Antibody Fv mutants against ribosomal protein bS16

The target is small ribosomal subunit protein bS16 from Lactobacillaceae: MAVKIRLKRMGAKKRPFYRVVIADSRSPRDGRFIETVGTYNPISQPAEIKLDEEKILSWLGNGAQPSDTVRNLLSNAGILAKYNESKSGKKPAKKATTKEASAKKPTDKNTVAEIKAYLDAQGTAYTSSAKKADLLALV

The starting Fv, numbered sequentially along each chain: VH: EVQLVESGAEVKKPGSSVKVSCKASGGTFSNDAISWVRQAPGQGLEWMGRIFPGYSITRYAQKFQGRVTITADESTSTAYMELSSLRSEDTAVYYCARTGSGYYDNSFAYWGQGTTVTVSS VL: QSALTQPASVSGSLGQSVTISCTGTSSDIGGYWWVSWYQQHPGKAPNLMIYDTNRASGVSNRFSGSKSGNTASLTISGLQAEDEADYYCSSYDDNFRPVFGGGTKLTVL

This is the structural model for those sequences.
Amino acid sequence: MAVKIRLKRMGAKKRPFYRVVIADSRSPRDGRFIETVGTYNPISQPAEIKLDEEKILSWLGNGAQPSDTVRNLLSNAGILAKYNESKSGKKPAKKATTKEASAKKPTDKNTVAEIKAYLDAQGTAYTSSAKKADLLALV
Amino acid sequence: EVQLVESGAEVKKPGSSVKVSCKASGGTFSNDAISWVRQAPGQGLEWMGRIFPGYSITRYAQKFQGRVTITADESTSTAYMELSSLRSEDTAVYYCARTGSGYYDNSFAYWGQGTTVTVSS
Amino acid sequence: QSALTQPASVSGSLGQSVTISCTGTSSDIGGYWWVSWYQQHPGKAPNLMIYDTNRASGVSNRFSGSKSGNTASLTISGLQAEDEADYYCSSYDDNFRPVFGGGTKLTVL
């Protein structure tokens, strides 16, 4: 599938402003996109984020792949949790914490707590007694 | 050349439904959105909704949610707009329109000729 | 209610220039900077003239689009009789859906 969800920079040189867009990756060099599904102003205090959840969920259901930055925006907004819930038809995963740092994938240098926090942010289930190696296999 | 040809004029009674067709030629039907825009006599343009045919994704203006259904048939390169529970204020010209290839989602570069729908008793 | 404000009418003499404005509110500018302009002659479908500040294919260089602040402008220079038409701007509502202005009737004197 060749559909992505990514940021498109729109603002002036010193005032970045982004649209969150659905793009066809098969023609990335001509700047083509399908539709706008949100805006992101990282400079405002606090940062302003507006996401059209209904549009984003419909594109996720069609196999759209968010970029790393967009994935973080969607996770922080709870949209990825809602998407995973709608796929499974199961009760929603419990939200662990409200704020996730821009986390890299955990390694064996991370604590079990840090790995569990990463997996919670991803919506990945694990047993409370899982060993570090088992948790890293889920990453 | 991209062309959009709509079905012929319709006269309908209140409470009935109308289904307008829009046959596209040229370009890539499955990848381009088809929008429906109407214009009541002496009034401005009003966006009703759109479909992304290759993804079977639809978007509707809130005003028409629940009364409008937009569909597409890829085998015939034809989009359809069905409006139900017609009222006299639905009398209008109904256009199908296609955005230019993905630069701006409010840039309708191609328009059908319009279908006049008259709702009268 | 339209969230884009256009004057109801403008007029100009043959050979003159006119400018049609399209002013949004903060809610209309959720998608900012992409304003399209359409020309519509009586009984005809609308015709795309300007997308953002670019002329559509085949549109005369007498037509130009500009924007500043919360206002977009369509300028038509060297007015000709065939320019007499209705002109619509389009931008976005707060949910990133297209919205049209109320339209401006241009009369060529």
């Amino acid at each position: 599938m060749a559909v992505k969800i990514r940021l498109k920079r729109m603002g002036a040189k010193k005032r970045p402003f982004y649209r969150v867009v659905i793009a066809d990756s098969r023609s990335p060099r001509d700047g083509r996109f399908i539709e706008t599904v949100g805006t992101y102003n990282p400079i405002s205090q606090p940062a302003e984020i507006k996401l059209d959840e209904e549009k984003i969920l419909s594109w996720l259901g069609n196999g759209a792949q968010p970029s790393d930055t967009v994935r973080n925006l969607l996770s922080n907004a709870g949209i990825l949790a809602k998407y995973n819930e709608s796929k499974s038809g199961k009760k929603p995963a419990k939200k662990a914490t409200t704020k996730e740092a821009s986390a890299k994938k955990p390694t064996d240098k991370n604590t079990v707590a840090e790995i569990k926090a990463y997996l919670d942010a991803q919506g990945t289930a694990y047993t409370s007694s899982a060993k570090k190696a088992d948790l890293l296999a889920l990453v | 050349e991209v062309q959009l040809v709509e079905s012929g004029a319709e006269v309908k009674k209140p409470g009935s439904s109308v289904k307008v067709s829009c046959k596209a030629s040229g370009g890539t039907f499955s990848n381009d959105a088809i929008s429906w825009v109407r214009q009541a006599p002496g009034q401005g343009l009003e966006w009703m909704g759109r479909i992304f045919p290759g993804y079977s994704i639809t978007r509707y203006a809130q005003k028409f949610q629940g009364r409008v259904t937009i569909t597409a048939d890829e085998s015939t390169s034809t989009a359809y707009m069905e409006l139900s529970s017609l009222r006299s204020e639905d009398t209008a010209v109904y256009y199908c329109a296609r955005t230019g290839s993905g630069y701006y989602d409010n840039s309708f570069a191609y328009w059908g000729q319009g279908t006049t729908v008259t709702v009268s008793s | 209610q339209s969230a884009l404000t256009q004057p109801a009418s403008v007029s100009g003499s043959l050979g003159q220039s006119v400018t049609i404005s399209c002013t949004g509110t903060s809610s209309d500018i959720g998608g900012y900077w992409w304003v399209s302009w359409y020309q519509q002659h009586p009984g005809k479908a609308p015709n795309l003239m300007i997308y953002d500040t670019n002329r559509a294919s085949g549109v005369s260089n007498r037509f130009s689009g500009s924007k500043s602040g919360n206002t977009a402008s369509l300028t038509i220079s060297g007015l000709q009789a065939e320019d007499e038409a209705d002109y619509y701007c389009s931008s976005y509502d707060d949910n990133f859906r297209p919205v049209f202005g109320g339209g401006t009737k241009l009369t060529v004197l």

All structures and binding effects here come from computation, not from measurement.

1. Q: Light-chain Asp94 grazes target Lys50. What does Asp94Gln do?
A: Predicted binding is about the same, so the start remains the parent sequence. Glutamine also just grazes Lys50, suggesting that the negative charge contributes little in this design.

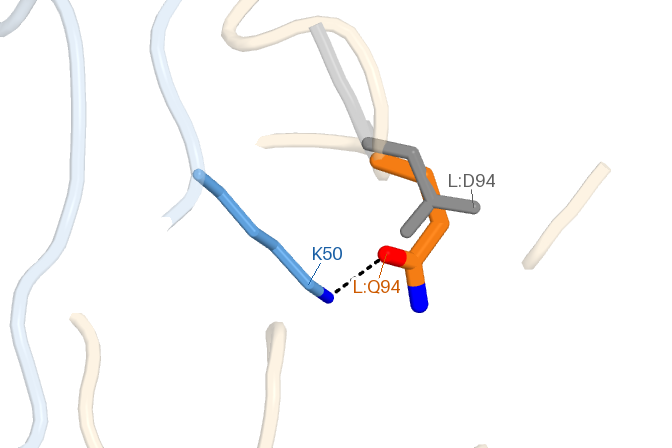
Light-chain Asp94Gln near target Lys50, with the old side chain gray, the new one orange and target residues blue. In every panel, a dashed line is a polar contact in that particular model; only those that persist from model to model count as bonds in the text.

2. Q: Heavy-chain Thr99 makes no lasting target contact. How does Thr99Arg fare?
A: It comes out ahead in the prediction and becomes the parent sequence. Arginine hydrogen-bonds to the backbone of target Phe33, and that added reach probably outweighs repulsion from nearby target Arg32.

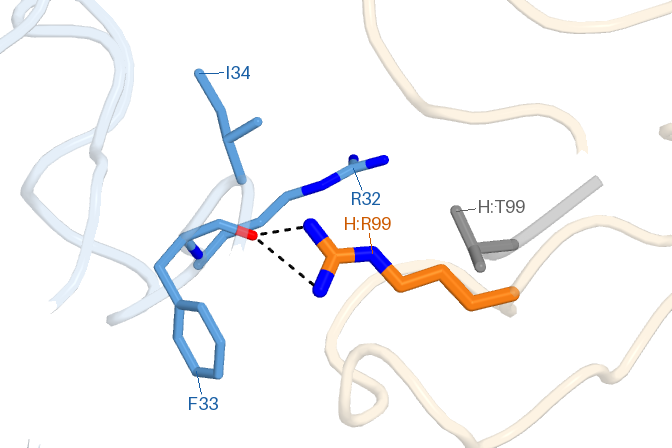
Heavy-chain Thr99Arg with target Arg32, Phe33 and Ile34.

3. Q: Light-chain Tyr32 touches target Phe17 and Thr39 and hydrogen-bonds to Asn41, Glu48 and, through its backbone, Arg19. Light-chain Phe96 covers target Val37, Gly38, Lys50 and Asp52, its backbone bonding to Lys55. What follows from Tyr32Asn + Phe96His?
A: The mutant is predicted to bind more weakly and is dropped. Of those contacts, only Phe17 and the two backbone bonds remain. The smaller polar residues probably cover less surface, though neither edit is isolated.

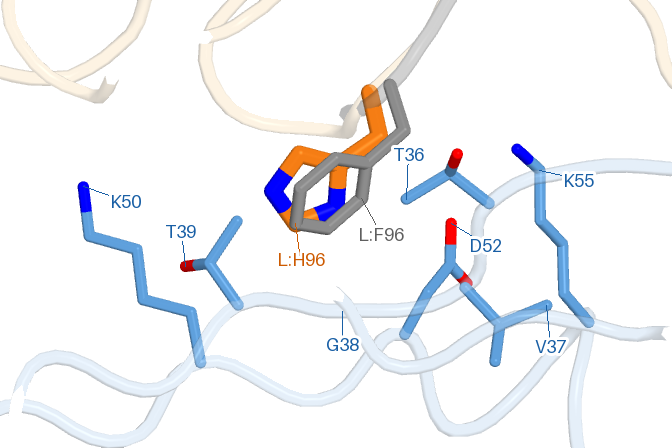
Light-chain Phe96His with target Val37, Gly38, Lys50, Asp52 and Lys55.

4. Q: Light-chain Gly31 and Arg97 lightly touch target Phe17 and Lys55, respectively. What about Gly31Leu + Arg97Thr?
A: Tighter binding is predicted, and both edits join the parent sequence. Leucine finds no stable contact, and threonine still skims Lys55. Light-chain Trp34 gains target Lys8, while light-chain Phe96 loses its bond to Lys55. Removing a positive charge near a lysine may help, but either edit could be responsible.

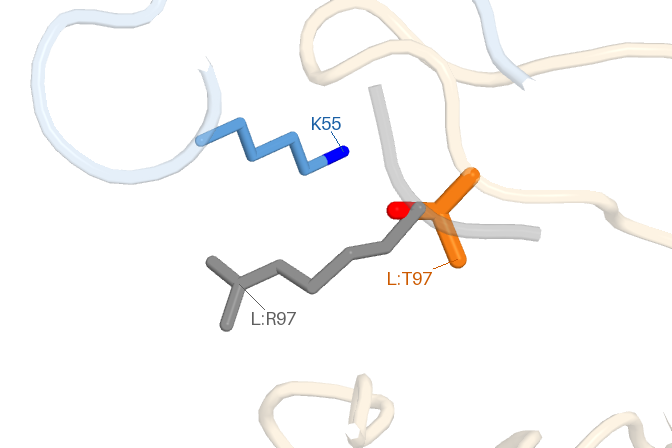
Light-chain Arg97Thr beside target Lys55.

5. Q: Heavy-chain Asp32 forms a salt bridge with target Arg32. What happens with Asp32Ser?
A: It falls behind in the prediction, so aspartate stays. Serine holds no steady contact, and the lost charge pair is the likely cost.

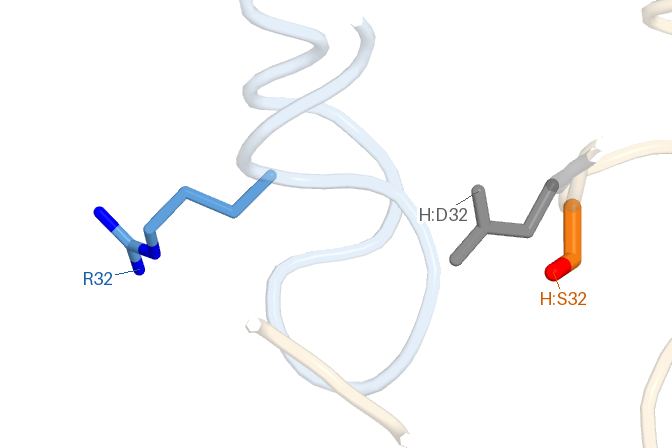
Heavy-chain Asp32Ser beside target Arg32.

6. Q: Heavy-chain Arg59 salt-bridges target Glu35, hydrogen-bonds to Ser58 and lies against the like-charged Lys55. How does Arg59Gln compare?
A: The prediction is about level, and the parent sequence stands. Glutamine hydrogen-bonds to Glu35 and still touches Lys55, while heavy-chain Arg50 picks up a salt bridge to Glu35, perhaps compensating.

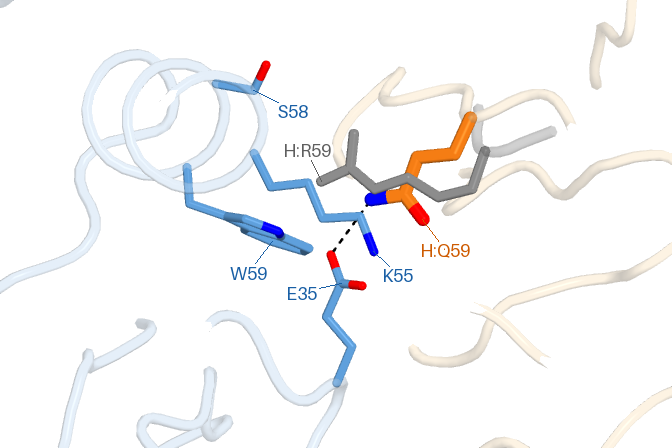
Heavy-chain Arg59Gln with target Glu35, Lys55 and Ser58.

7. Q: Heavy-chain Phe52 rests against target Ile34, Glu35 and Trp59. What does Phe52Ala do?
A: Weaker binding is predicted, and phenylalanine is kept. Alanine hardly reaches Ile34, and the Fv shifts on the target. A methyl group seems too small for this largely hydrophobic patch.

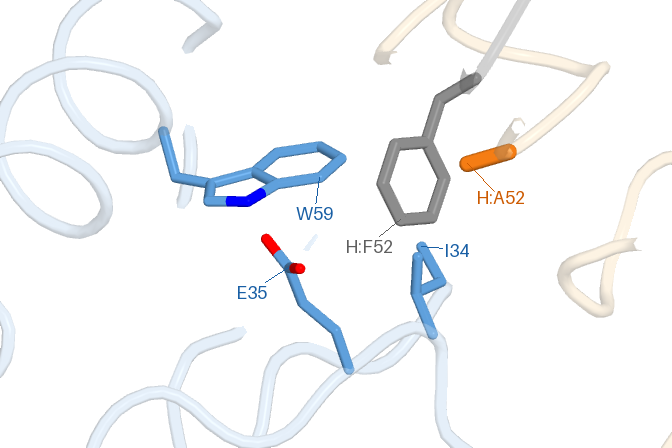
Heavy-chain Phe52Ala with target Ile34, Glu35 and Trp59.

8. Q: Heavy-chain Tyr55 contacts target Met1, Val3 and Trp59, while light-chain Ile29 has no regular target partner. How does Tyr55Phe + Ile29Leu fare?
A: The pair comes out behind in the prediction and is set aside. Phenylalanine keeps those contacts and adds target Ile34, and leucine remains unengaged. The contacts do not explain the decline.

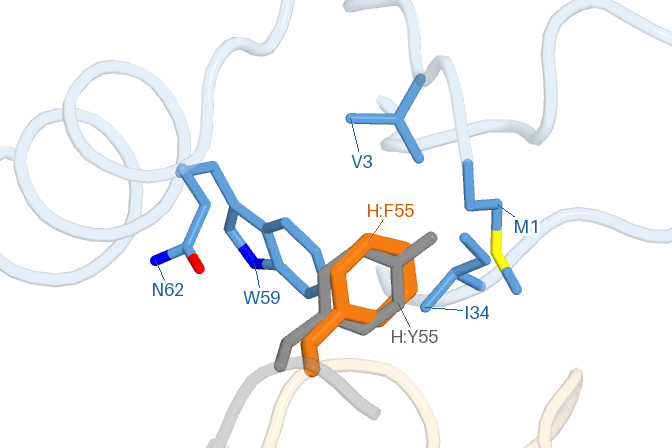
Heavy-chain Tyr55Phe with target Met1, Val3, Ile34 and Trp59.

9. Q: Heavy-chain Tyr55 meets target Met1, Val3 and Trp59, and light-chain Phe96 spans target Thr36 to Thr39, Lys50 and Asp52. What comes of Tyr55Glu + Phe96Asn?
A: This mutant is predicted to bind far more weakly and is discarded. It cannot be placed reliably on the target, so its contacts are unknown. Trading two aromatic rings for polar groups plausibly removes important packing.

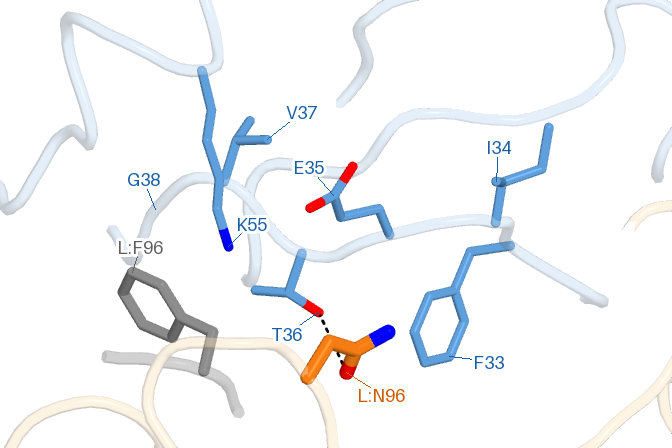
Light-chain Phe96Asn with target Phe33 through Gly38 and Lys55.

10. Q: What if heavy-chain Phe52Leu replaces the ring lying on target Ile34, Glu35 and Trp59?
A: The mutant trails in the prediction, leaving the parent sequence unchanged. Leucine reaches Ile34 and Trp59 but not Glu35, suggesting that size and shape matter as well as hydrophobicity.

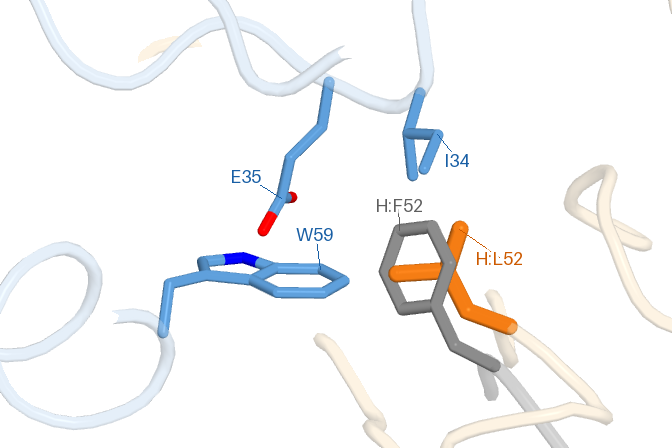
Heavy-chain Phe52Leu with target Ile34, Glu35 and Trp59.

11. Q: Heavy-chain Asn31 touches target Met1, which heavy-chain Tyr55 also contacts along with Val3 and Trp59. What does Asn31Tyr + Tyr55Ser do?
A: It comes out far behind in the prediction, and neither edit is kept. The new tyrosine only brushes target Met1, Asp24 and Arg32, while serine retains Trp59 alone. Lost ring packing is a plausible cause, though the two edits cannot be separated.

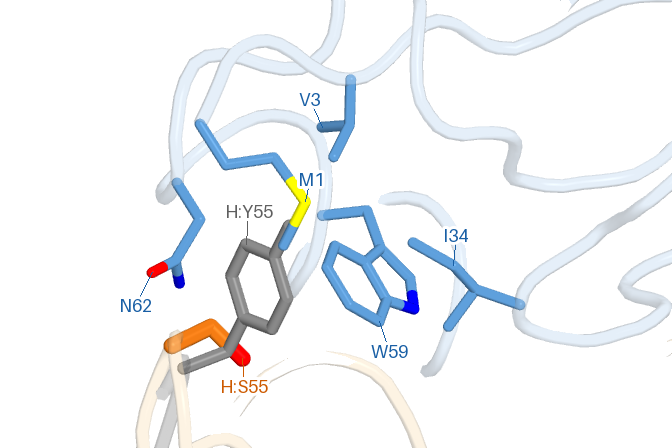
Heavy-chain Tyr55Ser with target Met1, Val3 and Trp59.

12. Q: Light-chain Thr97 skims target Lys55. How does Thr97Gln compare?
A: Predicted binding hardly moves, so threonine stays. The longer glutamine lies more fully against Lys55, apparently to little benefit.

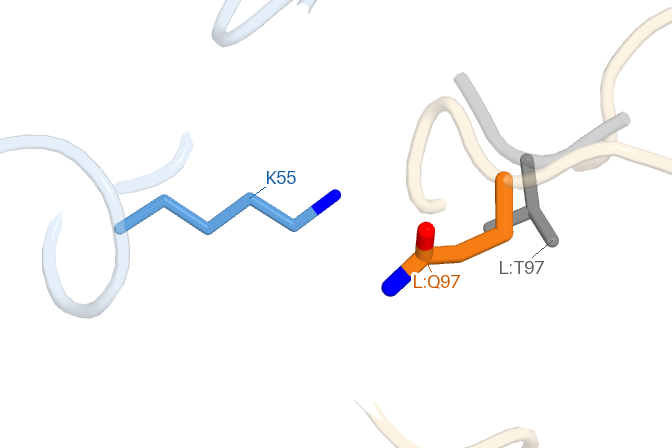
Light-chain Thr97Gln beside target Lys55.

13. Q: How does heavy-chain Phe52Met fare, given the ring's contacts with target Ile34, Glu35 and Trp59?
A: It is predicted to bind more weakly and is not adopted. Methionine holds only Ile34. Together with alanine and leucine, this suggests that a broad, rigid ring best spans the patch.

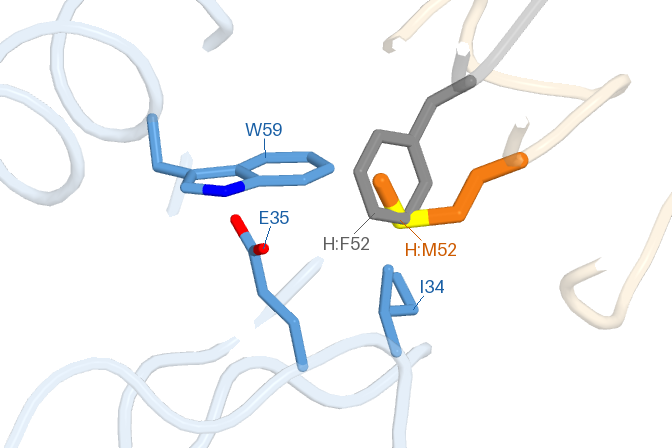
Heavy-chain Phe52Met with target Ile34, Glu35 and Trp59.

14. Q: Heavy-chain Tyr55 sits on target Met1, Val3 and Trp59, and heavy-chain Ile57 on target Trp59 and Asn62. What follows from Tyr55Phe + Ile57Thr?
A: The prediction is roughly a tie, and the parent sequence is retained. The Fv shifts, with phenylalanine adding target Ile34 and threonine trading Asn62 for a hydrogen bond to target Lys55. Heavy-chain Phe52 loses target Glu35 and Trp59, so new polar contacts may offset lost packing.

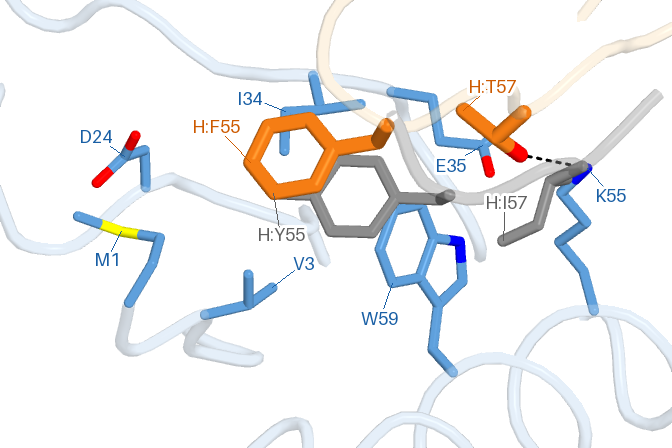
Heavy-chain Tyr55Phe + Ile57Thr with target Met1, Val3, Ile34, Lys55 and Trp59.

15. Q: Heavy-chain Ser107 has no persistent target contact. What does Ser107Asp do?
A: The mutant is predicted to bind more tightly and becomes the parent sequence. Aspartate has no steady contact either, but heavy-chain Gly102 gains a backbone-to-backbone hydrogen bond with target Phe33, and heavy-chain Tyr103 settles against target Gly31 and Arg32. The effect may be indirect, through the shape of CDR-H3.

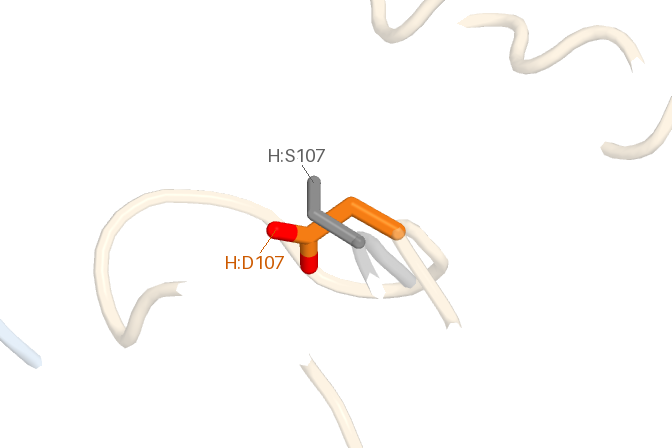
Heavy-chain Ser107Asp, with no target residue near enough to show.

16. Q: Light-chain Trp34 contacts target Lys8, Met10, Arg19 and Phe33, while light-chain Pro98 lacks a steady target partner. What about Trp34Tyr + Pro98Val?
A: The prediction puts it behind, and both edits are dropped. Tyrosine keeps only Met10 and Arg19, and valine adds no contact. The smaller ring may cover too little, although replacing proline could also alter its loop.

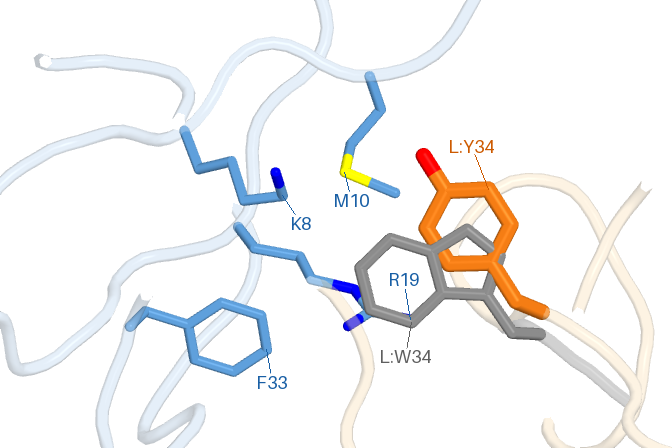
Light-chain Trp34Tyr with target Lys8, Met10, Arg19 and Phe33.

17. Q: Heavy-chain Ile57 leans on target Trp59 and Asn62. What happens with Ile57Val?
A: Predicted binding weakens, so isoleucine stays. Valine keeps Trp59 but loses Asn62, and heavy-chain Phe52 slips off Trp59. Isoleucine's extra carbon may support the packing of this whole cluster.

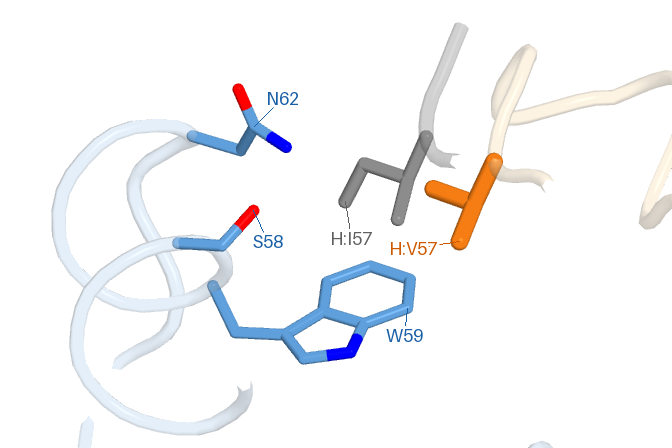
Heavy-chain Ile57Val with target Ser58, Trp59 and Asn62.

The best design carries heavy-chain Thr99Arg + Ser107Asp and light-chain Gly31Leu + Arg97Thr, and comes out far ahead of the start in the prediction: VH: EVQLVESGAEVKKPGSSVKVSCKASGGTFSNDAISWVRQAPGQGLEWMGRIFPGYSITRYAQKFQGRVTITADESTSTAYMELSSLRSEDTAVYYCARRGSGYYDNDFAYWGQGTTVTVSS VL: QSALTQPASVSGSLGQSVTISCTGTSSDIGLYWWVSWYQQHPGKAPNLMIYDTNRASGVSNRFSGSKSGNTASLTISGLQAEDEADYYCSSYDDNFTPVFGGGTKLTVL

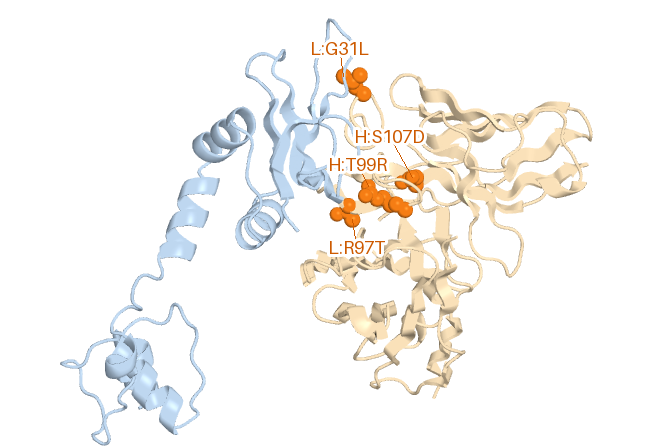
The final complex, with the target pale blue, the binder pale orange and side chains that differ from the start as orange spheres.

Against this target, the predictions favor large hydrophobic side chains around target Ile34 and Trp59: phenylalanine at heavy-chain 52, isoleucine over valine at 57 and probably an aromatic ring at 55. Paired edits also suggest keeping light-chain Tyr32 by target Phe17, light-chain Trp34 across target Lys8, Met10, Arg19 and Phe33, and light-chain Phe96 over the target strand at Val37 and Gly38.

Around target Gly31 to Phe33, they favor heavy-chain Arg99 for reaching the backbone and heavy-chain Asp107, apparently as indirect support. Heavy-chain Asp32 is preferred to serine, although its salt bridge is not steady in the final model. Light-chain Leu31 and Thr97 are favored as a pair, while heavy-chain 59 and light-chain 94 and 97 tolerate glutamine. Above all, the predictions argue against replacing the contacting aromatic rings with smaller or more polar side chains.